# Mutating a minibinder against a Chloroflexota amidohydrolase-related protein

The target is an amidohydrolase-related domain-containing protein from a Chloroflexota bacterium; its sequence here may represent a single domain.

Target sequence: MIMDKLELVDEIIYLAKNISGIKIVIDHCLMLNTFRKTQNTLDELKKLSKLPNIYAKLTSGTHGSPRIFPHEDMHDPLKKVIDFFSPDRCLWGSNFPNKLWSKGSTYKENLKLFTDELGLSDYEKKSILYKTSKSLWF

Starting minibinder, 71 residues: MRYELVFFDGDDGEPFRIIVSSNAIILISFDEDDDGDWFLSVRDLSTGKRRVFRFSPDDDEAVFEVRKLDN

Structure prediction before any mutation:
């Protein structure tokens, strides 16, 4: 696993522990996917989630799913990440232009994954789609 | 106090570096491109500085390291 190869998670944790004012956003959930070492990736994300200054940026479902929208195979993994970090440390980003990963899904479909398909509560949706990003900028 | 994020590729010999401040907001991306190469990107959202380290999955010499800078 590449995370082990680079010791990425341990180095991120070291940085987060030694600079209390830093905030670290993990993009694409460390390549969280449904076809290769999914549980290992979730375990590393859970380890990161124990630090209060580490955030998860939840990418559109095309990033880790070989399936078309609504990417049912990614629903439980994404919900686990939200549970690990709490909604207050998760954010959705349309950080387009992810041309390499946007095949088969539109911007609106990628947003609908989080507004509709995951079955998130109103609190979770508000945090992930708005409040977490707002708190990072302040 | 400052920290430096460093990426090594033993084949090239020259590391990529980014220095982060004590109040930085940094985005760390790890992903795979269409050709099967991996990339690790670090972006300091407060300054806009970005470094990208691209390497093969077979690269045994790729290193990512956080270093404390003196003072």
């Amino acid at each position: 696993m590449i995370m082990d190869k680079l010791e990425l998670v341990d180095e991120i944790i070291y940085l987060a522990k030694n600079i209390s004012g830093i905030k670290i956003v993990i993009d694409h959930c460390l390549m969280l996917n449904t076809f290769r070492k999914t549980q290992n990736t979730l375990d590393e994300l859970k380890k990161l989630s124990k630090l209060p200054n580490i955030y998860a940026k939840l990418t559109s479902g095309t990033h880790g799913s070989p399936r078309i929208f609504p990417h049912e195979d990614m629903h439980d993994p994404l919900k686990k990440v939200i549970d690990f970090f709490s909604p207050d440390r998760c954010l959705w980003g349309s950080n387009f232009p992810n041309k390499l990963w946007s095949k088969g899904s539109t911007y609106k479909e990628n947003l609908k994954l989080f507004t509709d398909e995951l079955g998130l509560s109103d609190y979770e949706k508000k945090s992930i789609l708005y409040k977490t990003s707002k708190s990072l900028w302040f | 106090m400052r920290y430096e994020l460093v990426f090594f590729d033993g084949d090239d010999g020259e590391p990529f570096r980014i220095i982060v401040s004590s109040n930085a907001i940094i985005l760390i991306s790890f992903d795979e491109d269409d050709d099967g190469d991996w990339f690790l990107s670090v972006r300091d959202l407060s300054t806009g500085k970005r470094r990208v380290f691209r390497f093969s999955p077979d690269d045994d010499e790729a290193v990512f390291e956080v270093r404390k800078l003196d003072n």

The site combines a target strand, Lys23 to Ile26, with a helix bearing Leu8, Glu11, Ile12, Tyr14 and Leu15. The binder's third strand pairs with that strand through backbone hydrogen bonds, while its first and sixth strands meet the helix.

All structures and binding outcomes here come from computation, not experiment. Mutated residues always belong to the binder, and each variant is built on and compared with the running best, initially the starting design.

## 1. Ile25 to Val, Asp58 to Asn

Predicted affinity is essentially unchanged, so the starting design stays. In the third strand, the smaller valine still rests against target Lys23. Loop position 58 only grazes target Lys5, whether charged or neutral.

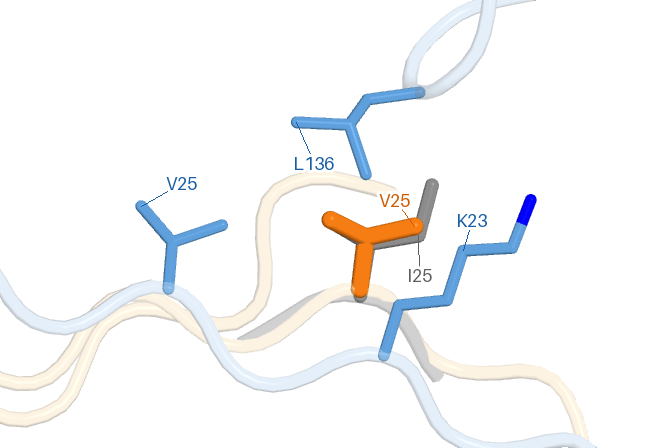
Ile25 to Val beside target Lys23, Val25 and Leu136, with the old side chain gray, the new one orange and target residues blue. Only one of the repeated predictions is pictured each time, with dashes for its possible hydrogen bonds; the discussion ignores those that don't recur across predictions.

## 2. Ile26 to Leu, Glu32 to Leu

This pair draws level in the prediction and is not kept. Leu26 preserves the third strand's backbone pairing and its contact with target Ile22. Leu32 gives up a salt bridge to target Arg36, suggesting that the bridge is dispensable or offset by new contacts elsewhere.

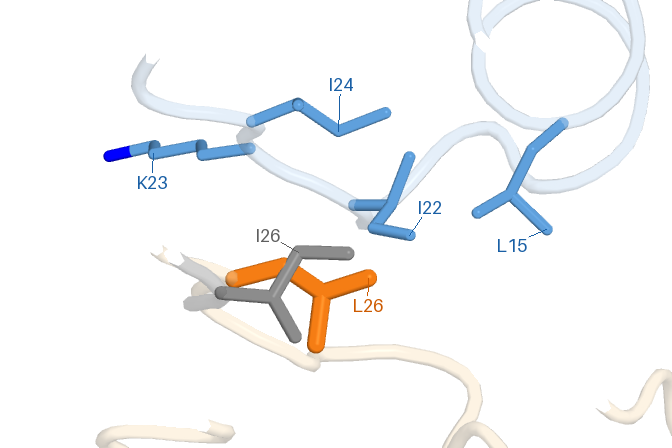
Ile26 to Leu near target Leu15, Ile22 and Ile24.

## 3. Leu5 to Phe, Ile26 to Val, Ile28 to Leu

The result is a large predicted loss, and the variant is dropped. First-strand Phe5 still meets target Leu15, Val26 keeps its partners, and Leu28 adds target Ile26 to its contacts with target Ile12 and Ile24. The sixth strand loses some packing on the helix. Altered side-chain shapes may fit poorly, but the contacts do not explain so large a drop.

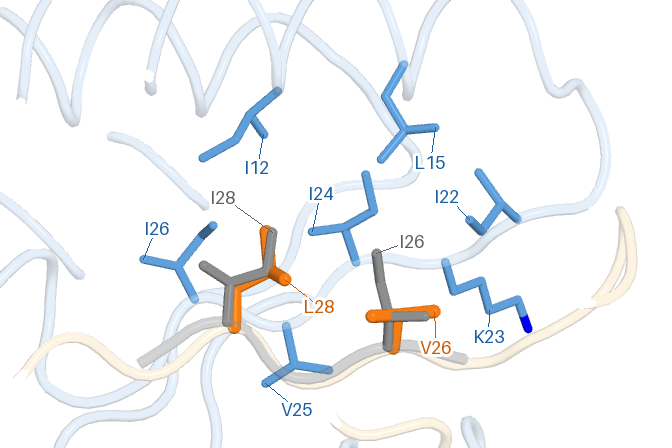
Ile28 to Leu and Ile26 to Val near target Ile12, Ile22, Ile24 and Ile26.

## 4. Tyr3 to Arg, Pro57 to Met, Asp59 to Gln

Predicted affinity is far lower, so the running best stands. First-strand Tyr3 lies against target Tyr14, Leu15, Asn18 and Ile19, while the loop backbone at 57 and 59 hydrogen-bonds to target Lys5. None of the replacements holds a steady contact, and the binder shifts. Arginine probably suits that largely hydrophobic patch poorly, though the loop mutations may contribute.

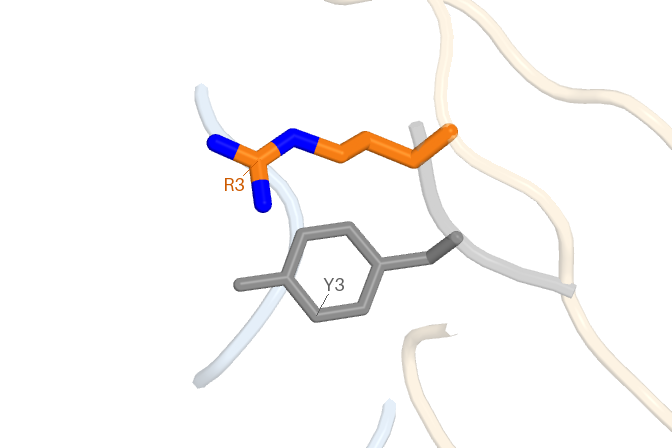
Tyr3 to Arg, with the old binder laid onto the new pose and no target residue close enough to draw.

## 5. Ser21 to Lys, Val63 to Arg

This variant comes out ahead in the prediction and becomes the running best. In the sixth strand, Val63 only brushes target Leu6, whereas Arg63 lies against target Glu11, plausibly helped by their opposite charges. Second-strand position 21 stays marginal to the interface.

The binder also shifts: its Leu5 and Val20 reach target Ile19, and its Tyr3 hydrogen-bonds to the backbone of target Ser20. Neither mutation can be credited alone.

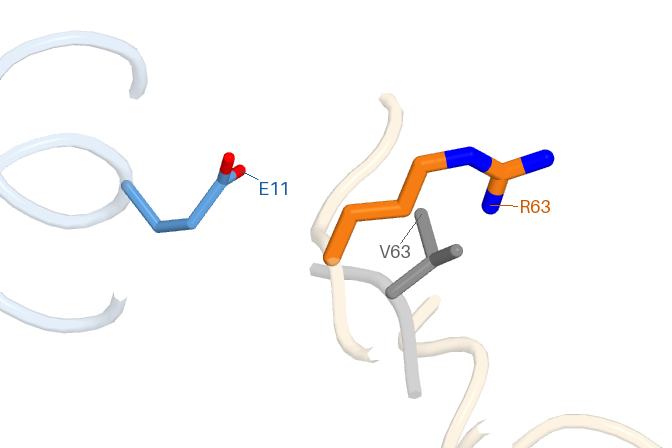
Val63 to Arg beside target Glu11, with the old binder laid onto the new pose.

## 6. Asn23 to Asp, Glu32 to Asp, Leu40 to Asp

A large predicted loss rules this variant out. In the running best, loop residue Asn23 makes a backbone hydrogen bond with target Ser20, Glu32 pairs with target Arg36, and fourth-strand Leu40 has no stable target partner. The variant cannot be placed reliably, so its contacts are unknown. One possibility is that a charge at hydrophobic position 40 disturbs the binder's own packing.

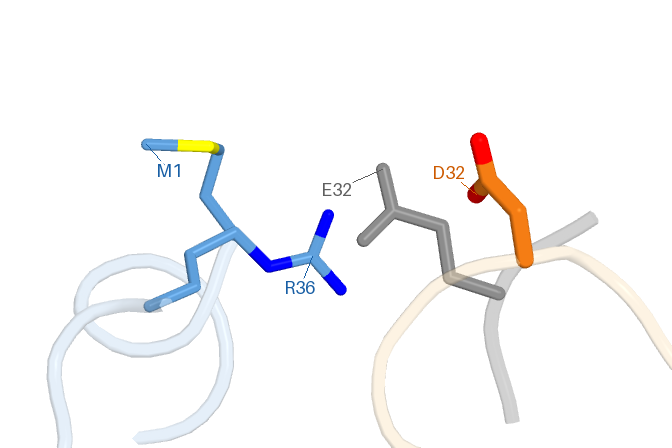
Glu32 to Asp near target Met1 and Arg36, with the variant laid onto the earlier design's pose.

## 7. Leu5 to Val, Glu32 to Pro, Phe64 to Tyr

The variant falls far behind in the prediction and is discarded. The shorter Val5 keeps target Leu15 but loses target Ile19. Pro32 removes the salt bridge, and proline generally fits strands poorly. Sixth-strand Tyr64 still touches target Glu11 and Leu15 but loses the backbone hydrogen bond to that glutamate. Any of these could contribute.

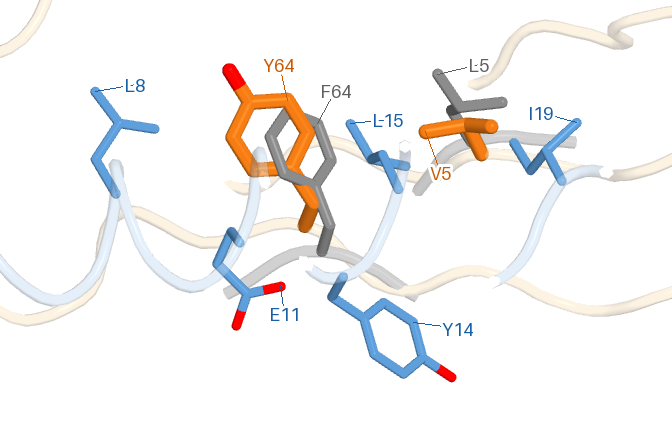
Phe64 to Tyr and Leu5 to Val near target Glu11, Leu15 and Ile19.

## 8. Lys21 to Glu, Arg63 to Lys, Phe64 to Tyr

Predicted affinity is much lower, and nothing is carried forward. Glu21 makes no lasting contact, and Lys63 lets go of target Glu11 despite retaining a positive charge. Tyr64 trades target Leu15 for Leu8 and again loses its backbone hydrogen bond. The added hydroxyl may be unwelcome against this helix, although neither tyrosine variant isolates it.

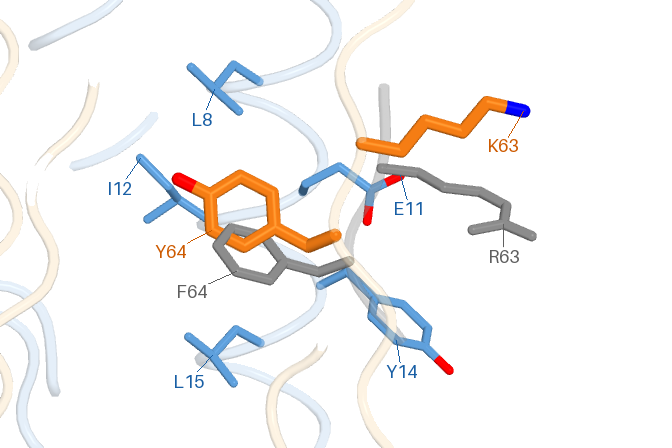
Phe64 to Tyr and Arg63 to Lys near target Leu8, Glu11 and Leu15.

## 9. Leu5 to Ile, Ile25 to Val, Phe30 to Ile

Together these give a predicted gain, and all three enter the running best. Ile5 keeps target Leu15 and Ile19, and Val25 keeps target Lys23 and Leu136. Third-strand Ile30 releases target Lys5 but holds target Leu8, while binder Phe64 gains target Tyr14.

Isoleucine and valine branch at the beta carbon, which favors strands. Introducing that shape at 5 and 30 may steady the sheet, though the contacts change too little to settle the cause.

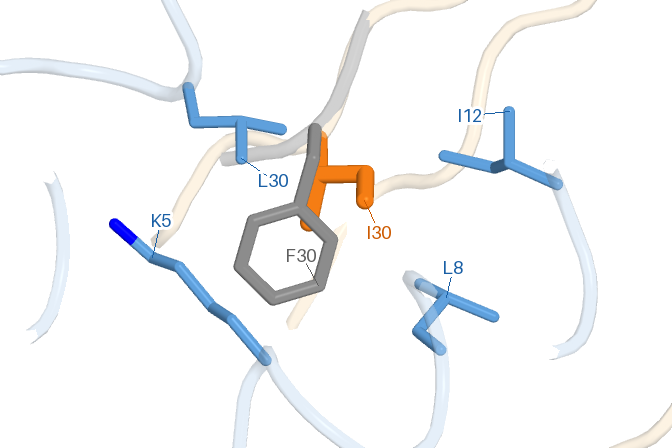
Phe30 to Ile near target Lys5, Leu8, Ile12 and Leu30.

## 10. Ser22 to Ala, Asn23 to Gly

The prediction hardly moves, and the running best stays. In this loop, Ala22 makes fuller contact with target Ser20. Gly23 keeps the hydrogen bond to the same residue, which runs between backbones and needs no side chain.

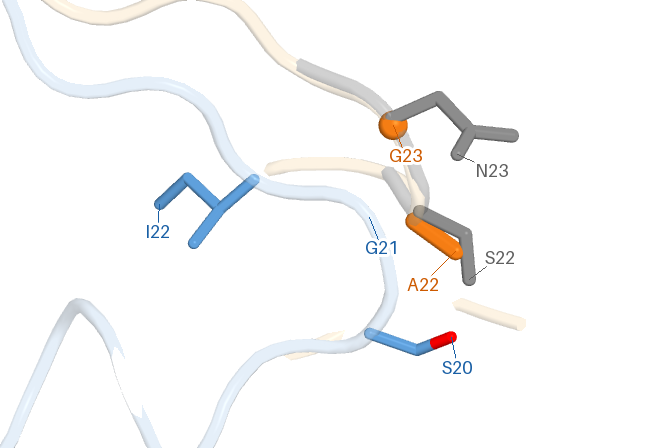
Asn23 to Gly and Ser22 to Ala beside target Ser20, Gly21 and Ile22.

## 11. Val25 to Ile, Phe64 to Ile

Predicted affinity is lower, so both mutations are dropped. Ile64 retains target Glu11 but misses target Tyr14 and Leu15, which the phenyl ring reaches. Ile25 keeps target Leu136 and loses target Lys23. Since the reverse swap at 25 appears harmless in variant 1, the missing ring is the likelier cause.

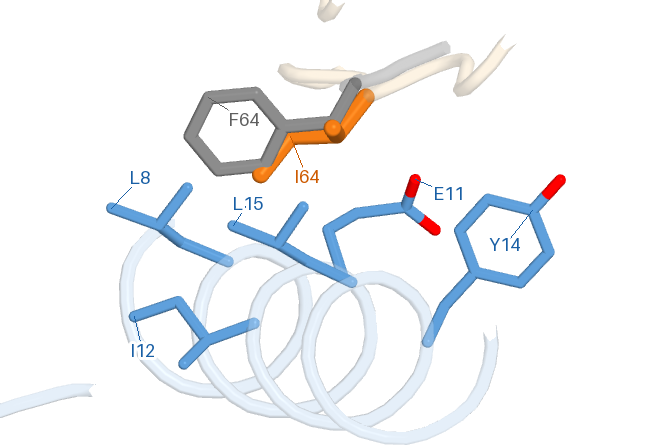
Phe64 to Ile near target Glu11, Tyr14 and Leu15.

## 12. Ile26 to Leu, Lys68 to Gln

There is no clear predicted gain or loss, and the pair is set aside. Leu26 loses target Ile24 but maintains the strand pairing and its contact with target Ile22, which seems sufficient. Sixth-strand position 68 has no steady target partner before or after.

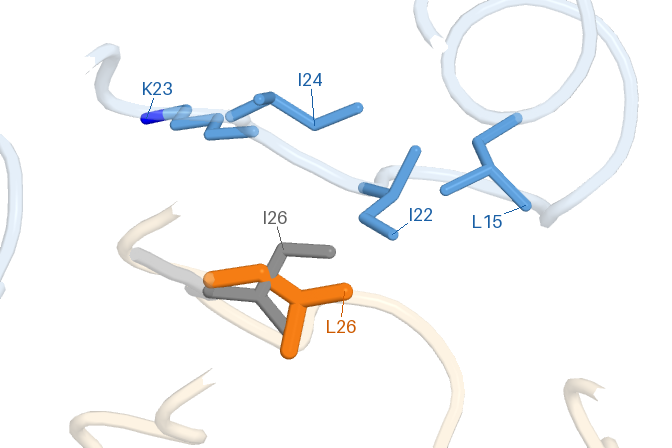
Ile26 to Leu beside target Ile22, Lys23 and Ile24.

## 13. Ile26 to Leu, Leu27 to Glu, Trp38 to Leu

This variant roughly ties in the prediction and is not adopted. Leu26 behaves as before. Neighboring Glu27 forms a salt bridge with target Lys57 but sits close to target Asp27, so attraction and repulsion may cancel. Fourth-strand Leu38 keeps target Met3 and Lys5 and adds target Asp4 and Leu8, yet the extra contacts bring no net advantage.

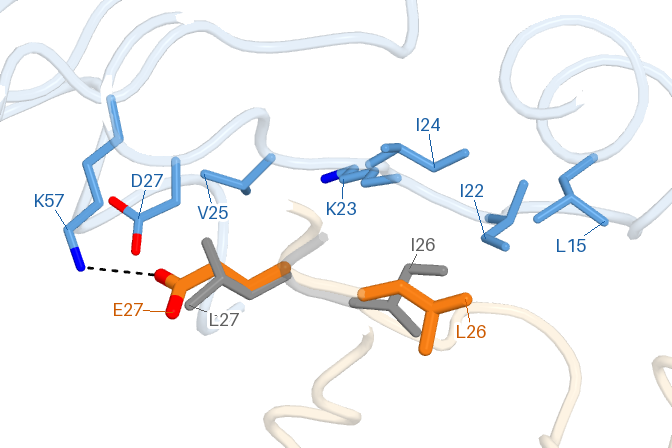
Ile26 to Leu and Leu27 to Glu near target Ile22, Val25, Asp27 and Lys57.

## 14. Asn23 to Gly, Ile28 to Val

Predicted affinity stays about the same, leaving the running best in place. Gly23 again preserves its backbone bond. Val28 is smaller than isoleucine but still beta-branched, and retains both the strand pairing and the packing against target Ile12 and Ile24.

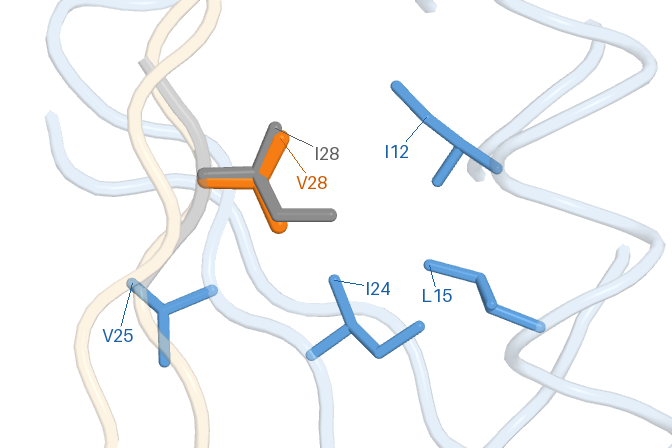
Ile28 to Val near target Ile12, Leu15 and Ile24.

## 15. Ile26 to Ala, Glu32 to Pro

The pair comes out behind in the prediction and is rejected. Ala26 keeps its backbone bonds, but its methyl group no longer reaches target Ile22 and Ile24. Pro32 exchanges the salt bridge for contact with target Met31 and Trp101. Lost hydrophobic packing, a strand strained by proline, or both could be responsible.

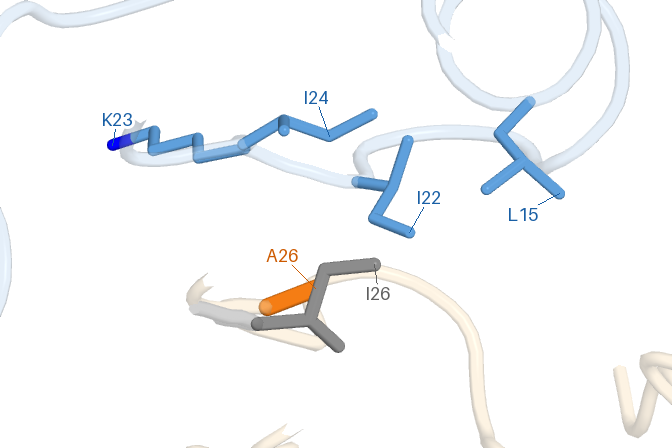
Ile26 to Ala near target Leu15, Ile22 and Ile24.

## 16. Ala24 to Leu, Phe55 to Met

The predicted loss is large, and neither mutation is kept. Loop residue Leu24 gains contact with target Ile22, while fifth-strand Met55 loses the phenylalanine's contact with target Met3. The binder shifts, and its Tyr3 and Asn23 lose their hydrogen bonds to target Ser20. Extra bulk at 24 or the missing ring at 55 may drive the movement.

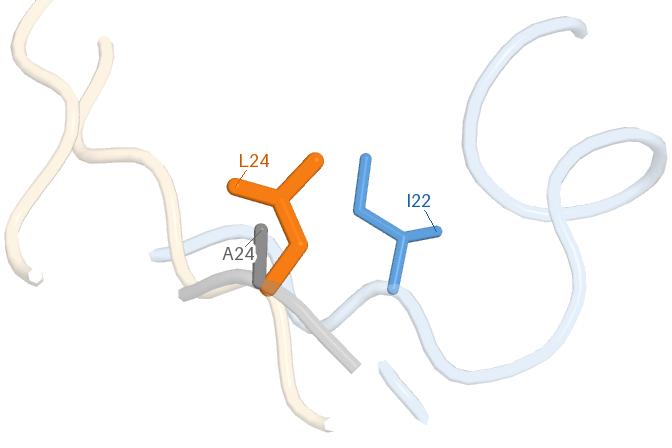
Ala24 to Leu beside target Ile22.

## The resulting design

Variant 9 is the overall best, with higher predicted affinity than the start and a confidently modelled interface. It carries Leu5 to Ile, Ser21 to Lys, Ile25 to Val, Phe30 to Ile and Val63 to Arg.

Final sequence: MRYEIVFFDGDDGEPFRIIVKSNAVILISIDEDDDGDWFLSVRDLSTGKRRVFRFSPDDDEARFEVRKLDN

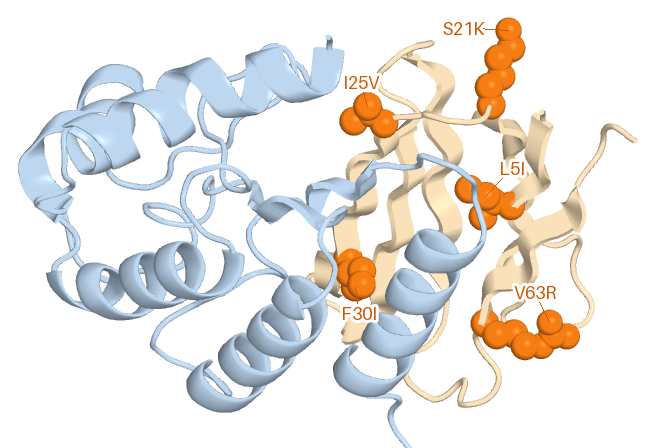
The whole final complex, with the target pale blue, the binder pale orange and side chains that differ from the start as orange spheres.

## What this target wants from a binder

The predictions favor a binder whose backbone at 24, 26 and 28 pairs with target Lys23, Val25 and Asp27. Medium-sized aliphatic side chains support that pairing: isoleucine or leucine at 26, isoleucine or valine at 25 and 28, and isoleucine at 30.

Along the target helix and its adjoining loop, they favor binder Tyr3, Ile5 and Phe64, with Arg63 beside target Glu11. Binder positions 22, 23, 58 and 68 look more tolerant, and the salt bridge from Glu32 appears optional.

Because the mutations come in groups, the warnings are inferences. The predictions favor avoiding charge at binder positions 3 and 40, bulk at 24, alanine at 26, proline at 32, and replacement of the phenylalanines at 55 and 64. Even conservative hydrophobic swaps, combined at 5, 26 and 28, can bring a large predicted loss.